# A nanobody against an actinomycete acyl carrier protein

The surface this nanobody covers is mostly helical, with a few loop residues alongside. Phenylalanines, leucines and an isoleucine give it a nonpolar character, interrupted by a serine and bordered by acidic and basic side chains. It belongs to an acyl carrier protein from Actinomycetes.

Target sequence: MRAIDYPRVLEEVEACWRDVAPTSAMTLAPHDNLFEGGADSFTFIRLVRSVEAACEVTLPLLEVFEDPQLATIARCVIEARRR

Starting nanobody: QVQLQESGGGLVQAGGSLRLSCAASGTISKINLRGWYRQAPGKEREFVATILLSSKAQYADSVKGRFTISRDNAKNTVYLQMNSLKPEDTAVYYCAVVDTGPDYEEYWGQGTQVTVSS

Computed backbone of the complex, before any changes:
């Protein structure tokens, strides 16, 4: 993964998070666990769908669920685009 | 249509344990999130735990290390093992299913009371 691609994609993922997050959980660092940071099952699915739409990719739901971080989602976007 | 029935709630002293069950009936898509939420009097409903298929579980920070969610596919049942219970765990506990299909439907049980005395 190139350093230039990651920061741009992460910014897009962070924008999607801000759009779906409950007010009490708006601030997350890229490696914070989403569920520990205030997401619930609905927020998680909405985030995944929002990123898929914004970035025009299909994300691996199980992989993202097992390591549910904004950083992981960004990495998965980059990997999905290389296909 | 999905129907969910919780059981296992009750009164327990602080430090004790309870195991909640949530039996599901009806048609659920293959990929769904099963989870537990709780609502204390005067508070908003909050997330407790969730599990995808039979994979890794995710927990709210307040219960991590004390609660364990698990799933028995043969019985179509999800469990919440609650250990080291505290008075602040007192709430009505709801099980929920989030269907990840095209319609993105959610289903809720009726709730079971858990009361932890000090």
């Amino acid at each position: 993964m190139r350093a230039i691609d990651y920061p741009r994609v992460l910014e897009e993922v962070e924008a999607c998070w801000r759009d779906v997050a409950p007010t009490s959980a708006m601030t997350l660092a890229p490696h914070d666990n989403l569920f520990e940071g205030g997401a619930d099952s609905f927020t998680f699915i909405r985030l995944v769908r929002s990123v898929e739409a914004a970035c025009e990719v299909t994300l691996p739901l199980l992989e993202v669920f097992e390591d549910p971080q904004l950083a992981t989602i960004a990495r998965c976007v980059i990997e999905a685009r290389r296909r | 249509q999905v129907q969910l029935q919780e059981s296992g709630g009750g009164l327990v002293q602080a430090g004790g344990s309870l195991r909640l069950s949530c039996a599901a009936s009806g048609t659920i898509s293959k990929i769904n999130l099963r989870g537990w939420y709780r609502q204390a009097p005067g508070k908003e409903r909050e997330f407790v735990a969730t599990i995808l298929l039979s994979s890794k579980a995710q927990y709210a920070d307040s219960v991590k290390g004390r609660f364990t969610i698990s799933r028995d596919n043969a019985k179509n049942t999800v469990y919440l093992q609650m250990n080291s219970l505290k008075p602040e765990d007192t709430a009505v506990y709801y099980c929920a299913v989030v269907d990840t299909g095209p319609d993105y439907e959610e289903y809720w049980g009726q709730g079971t009371q858990v009361t932890v005395s000090s």

All structures here are models, and every verdict on binding is a prediction computed from them, not a measurement. Residues are numbered sequentially along each chain, without an antibody numbering scheme.

At the start, the binder's CDR1 and CDR2 loops gather around target F65, CDR3 lies over target F42 and I45, and the framework meets target F35, E36 and D40. Each step mutates the parent, the best design so far, and is compared with it.

## Step 1: E106->R

With E106->R in CDR3, the design ranks better. The glutamate lies against target F42. Arginine keeps that contact and adds a salt bridge to target D40, which also gains a hydrogen bond from binder Y37, while binder Y37 and W108 lose touch with F42. Removing a negative charge near an aspartate is a plausible source of the gain. This design becomes the parent.

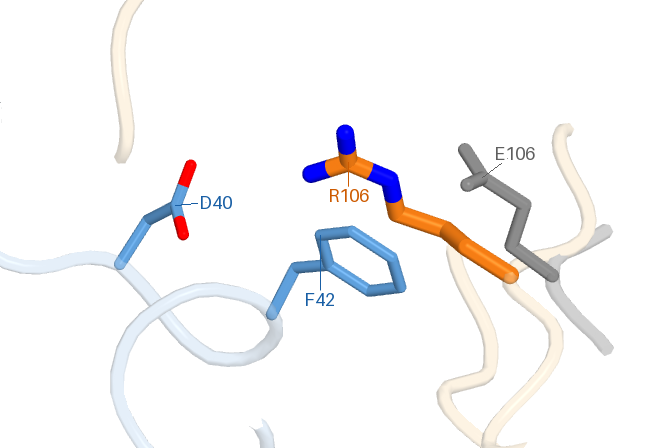
E106->R beside target D40 and F42, with the old side chain in gray, the new one in orange and target residues in blue. Each close-up shows one of several predicted models, with close polar atoms joined by dashes; the text counts only contacts that most of the models share.

## Step 2: L52->V

L52->V in CDR2 leaves predicted binding about the same. Leucine meets a nonpolar cluster of target L61, L62 and F65, and the shorter valine reaches only L62 and F65. Contact with L61 from this position appears dispensable. The parent keeps its leucine.

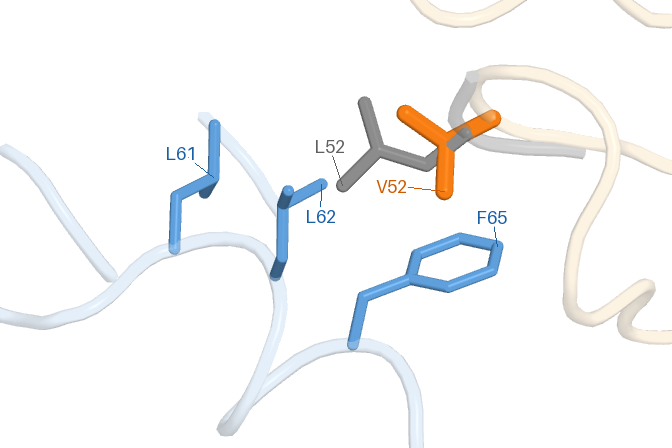
L52->V with target L61, L62 and F65.

## Step 3: R106->Q

The prediction hardly moves with R106->Q. Glutamine still rests on target F42, but the salt bridge to target D40 disappears, as does binder Y37's hydrogen bond to it. Since a neutral side chain does about as well, the earlier gain probably owes more to losing glutamate than to forming an ion pair. R106 stays.

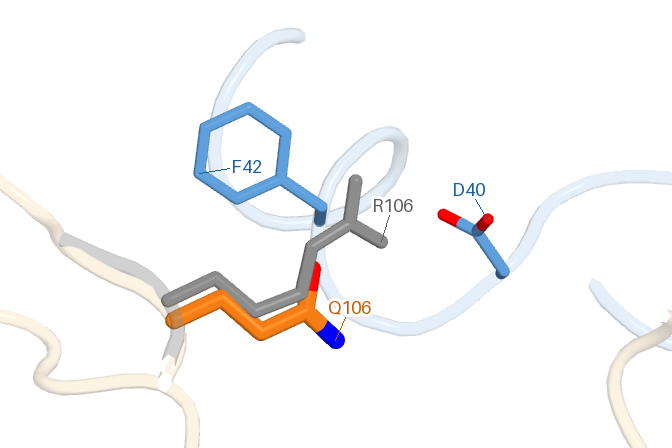
R106->Q with target D40 and F42.

## Step 4: L33->V and Y59->W

Pairing L33->V in CDR1 with Y59->W in CDR2 puts the design far behind in the prediction. Leucine spans target S41, I45 and F65, whereas valine touches only S41. Binder T50 also trades its hydrogen bond to that serine for simple contact. Position 59 only grazes target F35 and E36 with either ring. Lost nonpolar packing at 33 is the likelier cause, though the tryptophan cannot be cleared. Neither mutation is kept.

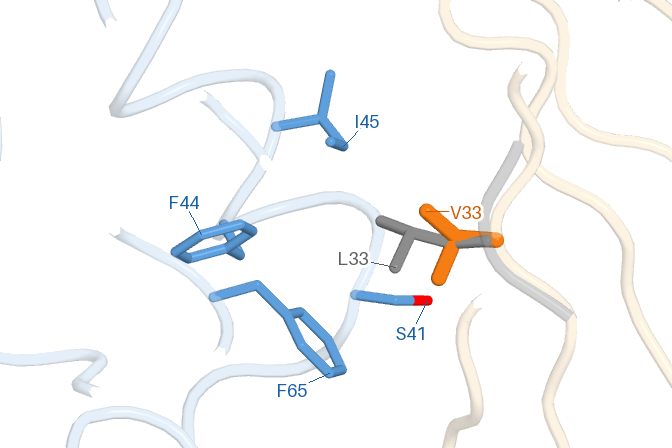
L33->V with target S41, F44, I45 and F65.

## Step 5: Y59->F and T100->N

Together, Y59->F and T100->N rank level with the parent. Binder position 59 remains marginal to the interface. In CDR3, threonine touches target I45 and L61 and hydrogen-bonds through its backbone to target R49. Asparagine keeps that bond and adds another to R49, but gives up the nonpolar contacts. The polar gain may offset the lost packing, and the parent is unchanged.

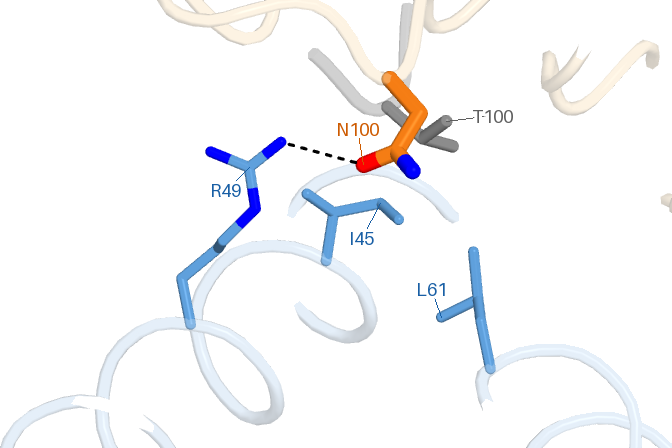
T100->N with target I45, R49 and L61.

## Step 6: L33->F

L33->F comes out ahead in the prediction. Like leucine, phenylalanine contacts target S41 and F65, but in this model it reaches target F44 in place of I45. A broad nonpolar ring plausibly fills the space by these aromatic residues better. Binder T50 loses its hydrogen bond to S41 while staying in contact, so that bond does not seem essential. F33 joins R106 in the new parent.

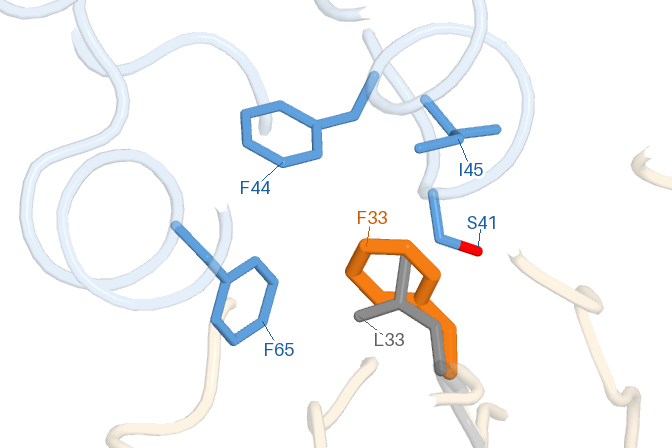
L33->F with target S41, F44, I45 and F65.

## Step 7: I31->V and Y104->F

The combination of I31->V and Y104->F has no clear predicted effect. In CDR1, either residue at 31 just brushes target L61. In CDR3, tyrosine lies along target F42, I45, R46 and R49, and phenylalanine retains all but R49. The hydroxyl appears to contribute little here. Neither change is carried forward.

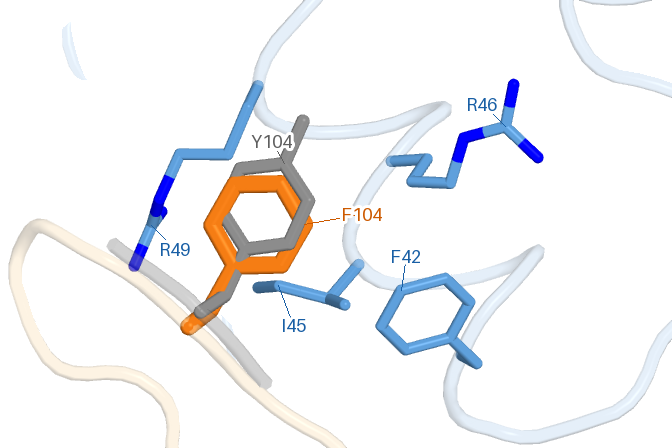
Y104->F with target F42, I45, R46 and R49.

## Step 8: F33->Y

Predicted binding is far weaker after F33->Y. Both rings contact target S41, F44 and F65, so the contacts alone do not explain the drop. The only chemical difference is a hydroxyl, which may be crowded or stripped of water without finding a hydrogen-bond partner. The parent retains F33.

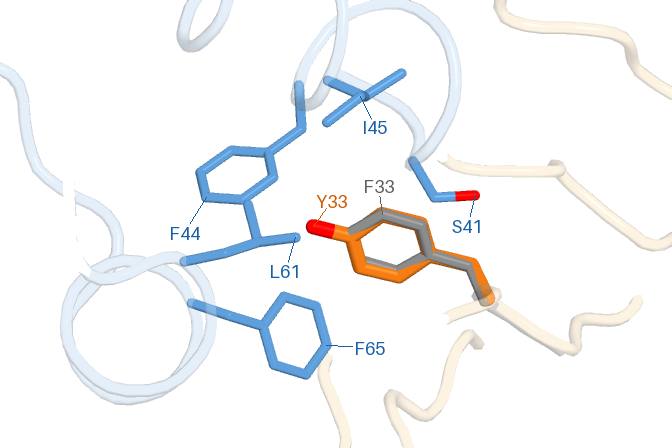
F33->Y with target S41, F44, I45, L61 and F65.

## Step 9: L53->Y and V98->Y

The design carrying L53->Y and V98->Y ranks lower. In CDR2, leucine 53 touches target L62, while tyrosine finds no stable partner. In CDR3, tyrosine 98 meets the same target S41 and F42 as valine. Binder T50 regains its hydrogen bond to S41, and binder Y104 loses target R46. The bulkier ring at 98 may disturb its neighbors, but the two effects cannot be separated. Both mutations are dropped.

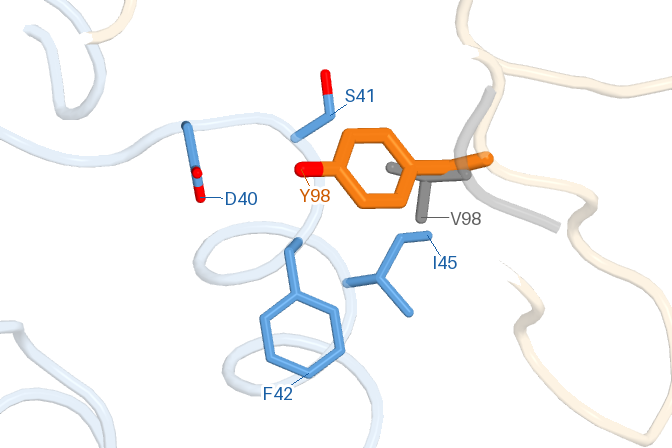
V98->Y with target D40, S41, F42 and I45.

## Step 10: T50->I

For T50->I in CDR2, the predicted effect is strongly negative. Isoleucine touches target F35, S41 and F65 just as threonine does, but the surroundings shift. Binder Y37 moves its hydrogen bond from target D40 to S41, binder V98 exchanges target F42 for I45, and binder F33 picks up I45. This suggests a tight site, where a larger side chain without a hydroxyl changes how the proteins sit together. T50 remains.

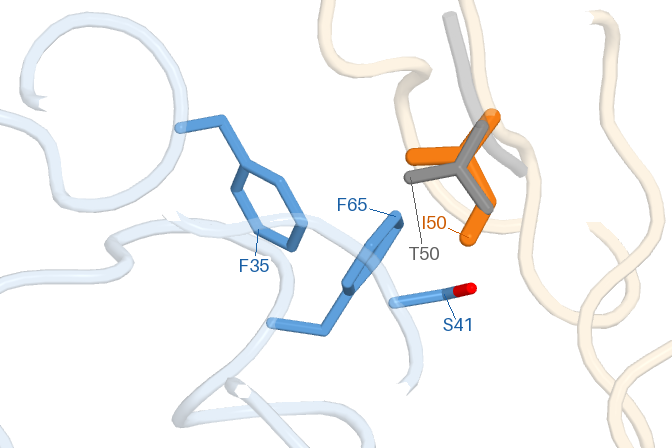
T50->I with target F35, S41 and F65.

## Step 11: Y104->W and R106->Y

Introducing Y104->W with R106->Y makes the design rank worse. Tryptophan keeps target I45 but loses the tyrosine's contacts with F42, R46 and R49. Tyrosine 106 lies against target F42 with no salt bridge to D40. Nearby, binder T100 loses both target I45 and its backbone hydrogen bond to R49. Glutamine at 106 gives up the salt bridge harmlessly, so a CDR3 displaced by bulky rings is the more plausible explanation. The parent stands.

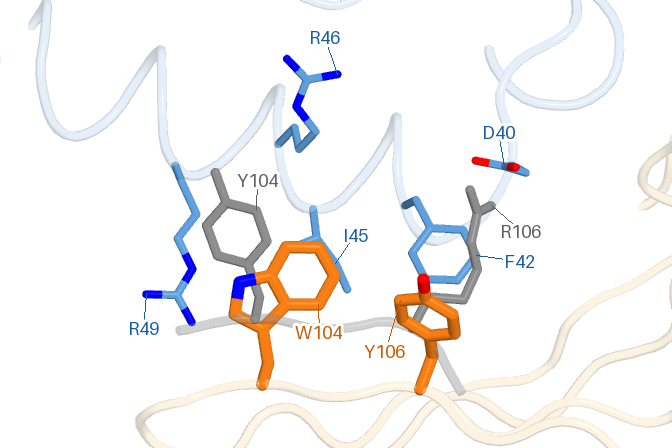
Y104->W and R106->Y with target D40, F42, I45, R46 and R49.

## Step 12: I51->V and L53->F

I51->V plus L53->F, both in CDR2, ranks about the same as the parent. Position 51 only skims target F65 before and after, and phenylalanine 53 loses leucine's contact with target L62. Binder S55 now touches F65, and the backbone of binder K56 hydrogen-bonds to target E66. The loop seems to adjust without net benefit, and neither mutation is adopted.

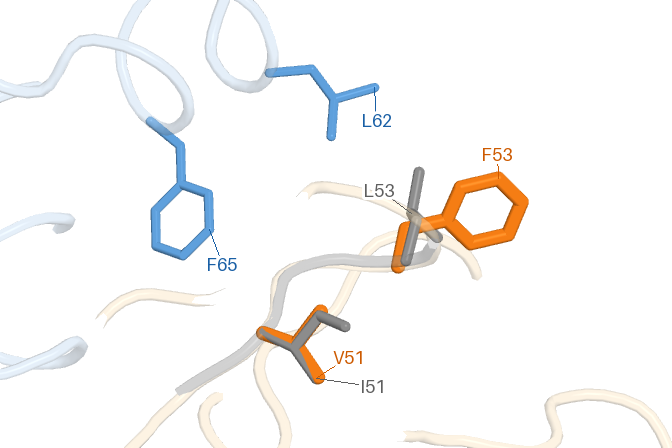
I51->V and L53->F with target L62 and F65.

## Step 13: T50->M and Q58->I

With T50->M and Q58->I in CDR2, the design ranks far lower. Methionine keeps threonine's contacts with target F35, S41 and F65. Glutamine 58 hydrogen-bonds to target N33 and the backbone of F65 while touching F35, F65 and P68; isoleucine cannot form those bonds and retains only the contacts with the two rings. Binder F47 also loses target F35. Crowding at 50 and lost polar anchoring at 58 could each contribute. Both mutations are discarded.

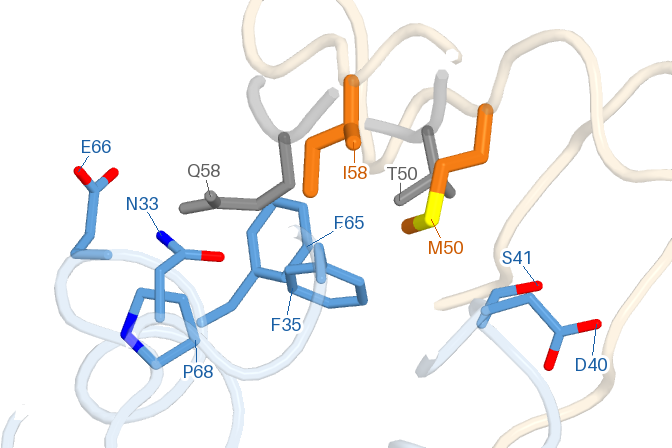
T50->M and Q58->I with target N33, F35, D40, S41, F65, E66 and P68.

## Step 14: I51->V

On its own, I51->V is neutral in the prediction. Valine, like isoleucine, makes only glancing contact with target F65, and binder S55 again comes to touch that ring. The missing methyl group seems to matter little to the interface. The parent keeps I51.

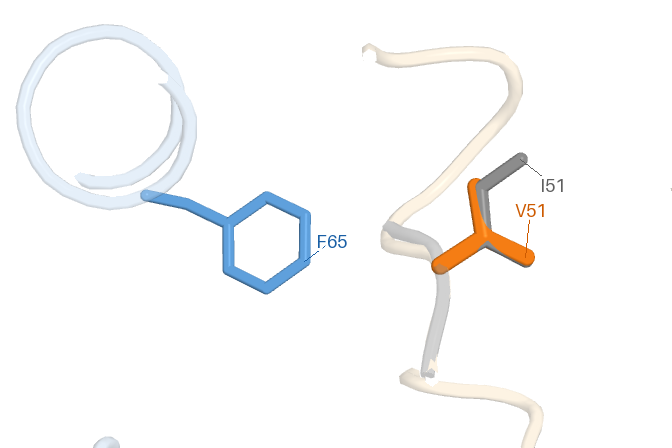
I51->V with target F65.

## Step 15: L52->F

L52->F comes out neither ahead nor behind in the prediction. The ring covers the same target L61, L62 and F65 as leucine. With valine also tolerated, this patch appears to accept nonpolar side chains of several sizes without rewarding bulk. L52 is retained.

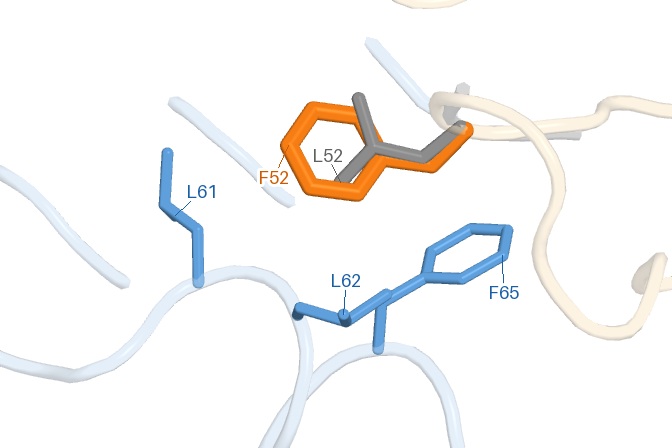
L52->F with target L61, L62 and F65.

## Step 16: L53->F

Taken alone, L53->F leaves the ranking essentially unchanged. Phenylalanine again lacks a lasting contact with the target, so leucine's contact with target L62 seems expendable. By inference, the setback in step 9 lies more with V98->Y, although tyrosine at 53 is never tested alone. L53 stays.

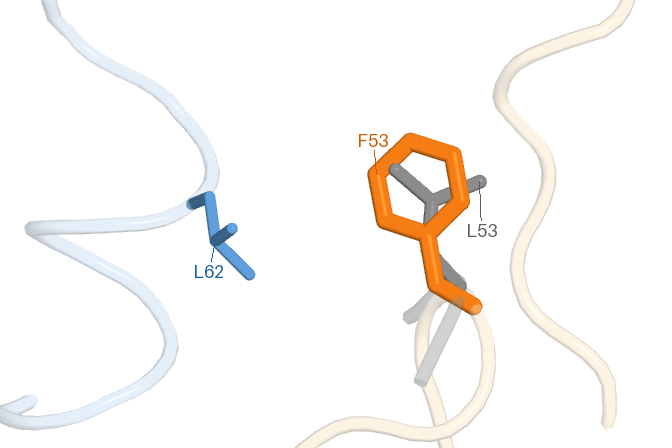
L53->F with target L62.

## Step 17: T50->W and Q58->V

Predicted binding is much weaker with T50->W and Q58->V. The modeled complex is too uncertain for new contacts to be read from it. In the parent, both positions lie against target F35 and F65. Tryptophan is probably too large for threonine's place, and valine cannot supply glutamine's side-chain hydrogen bonds, but their shares of the loss are unknown. Neither is kept.

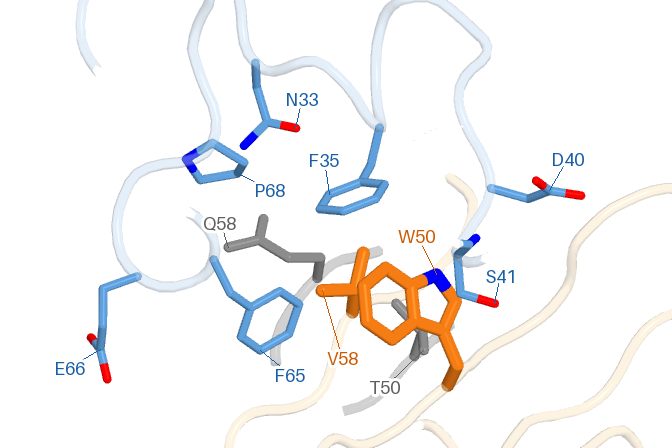
T50->W and Q58->V with target N33, F35, D40, S41, F65, E66 and P68.

## Step 18: I31->L and Y104->P

The predicted effect of I31->L with Y104->P is positive. Leucine 31, like isoleucine, only brushes target L61. Proline 104 keeps target I45 and gives up F42, R46 and R49, so these contacts do not account for the gain. Proline restricts the backbone and might hold CDR3 in a suitable shape, but neither mutation is tested alone. Both are carried forward.

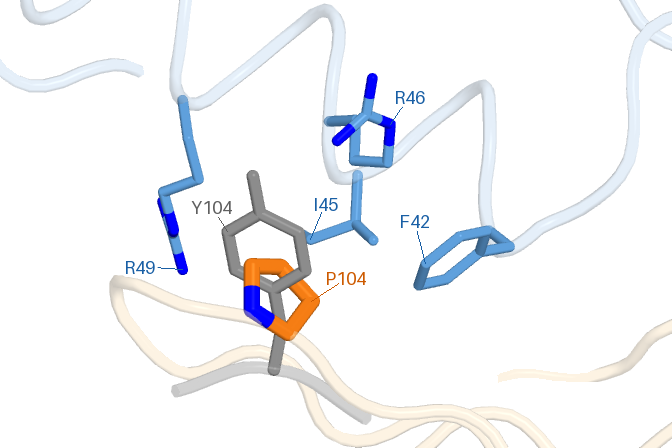
Y104->P with target F42, I45, R46 and R49.

## The final design

The best design overall combines I31->L, L33->F, Y104->P and E106->R. It ranks far better than the start, and its interface is modeled with confidence.

Final nanobody: QVQLQESGGGLVQAGGSLRLSCAASGTISKLNFRGWYRQAPGKEREFVATILLSSKAQYADSVKGRFTISRDNAKNTVYLQMNSLKPEDTAVYYCAVVDTGPDPERYWGQGTQVTVSS

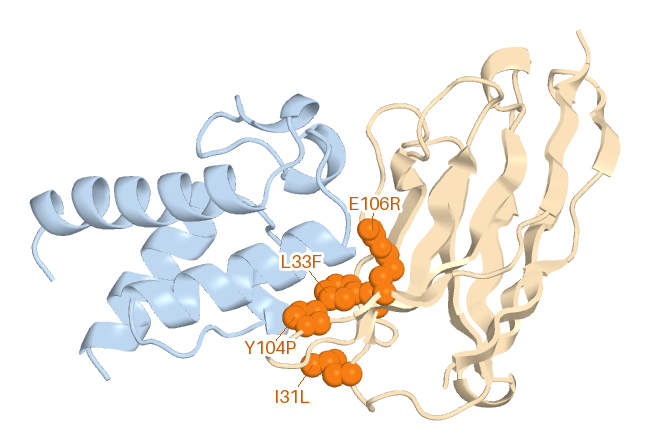
The whole final complex, with the target in pale blue, the binder in pale orange and the side chains that differ from the start as orange spheres.

## What this target wants from a binder

At the center, the predictions favor phenylalanine at binder position 33, lying against target S41, F44, I45 and F65, and the small, polar threonine at 50, beside target F35, S41 and F65. Glutamine at 58 ties CDR2 to target N33 and the backbone of F65. It is worth preserving, although it is only ever replaced together with T50.

Along CDR3, they favor arginine or glutamine at 106, near target D40 and F42. Binder V98 covers target S41 and F42, and the backbones of binder T100 and G101 hydrogen-bond to target R49. Proline at 104, paired with leucine at 31, ranks above the original residues despite touching less of the target. Binder Y37 and F47 complete the interface at target D40 and F35. There is more freedom in CDR2, where 52 accepts valine, leucine or phenylalanine and where 51 and 53 tolerate the nonpolar swaps tried.

The predictions argue against tyrosine at 33, larger nonpolar residues at 50 and glutamate at 106. On evidence from paired mutations only, they also discourage valine at 33, tyrosine at 98, and tryptophan at 104 alongside tyrosine at 106.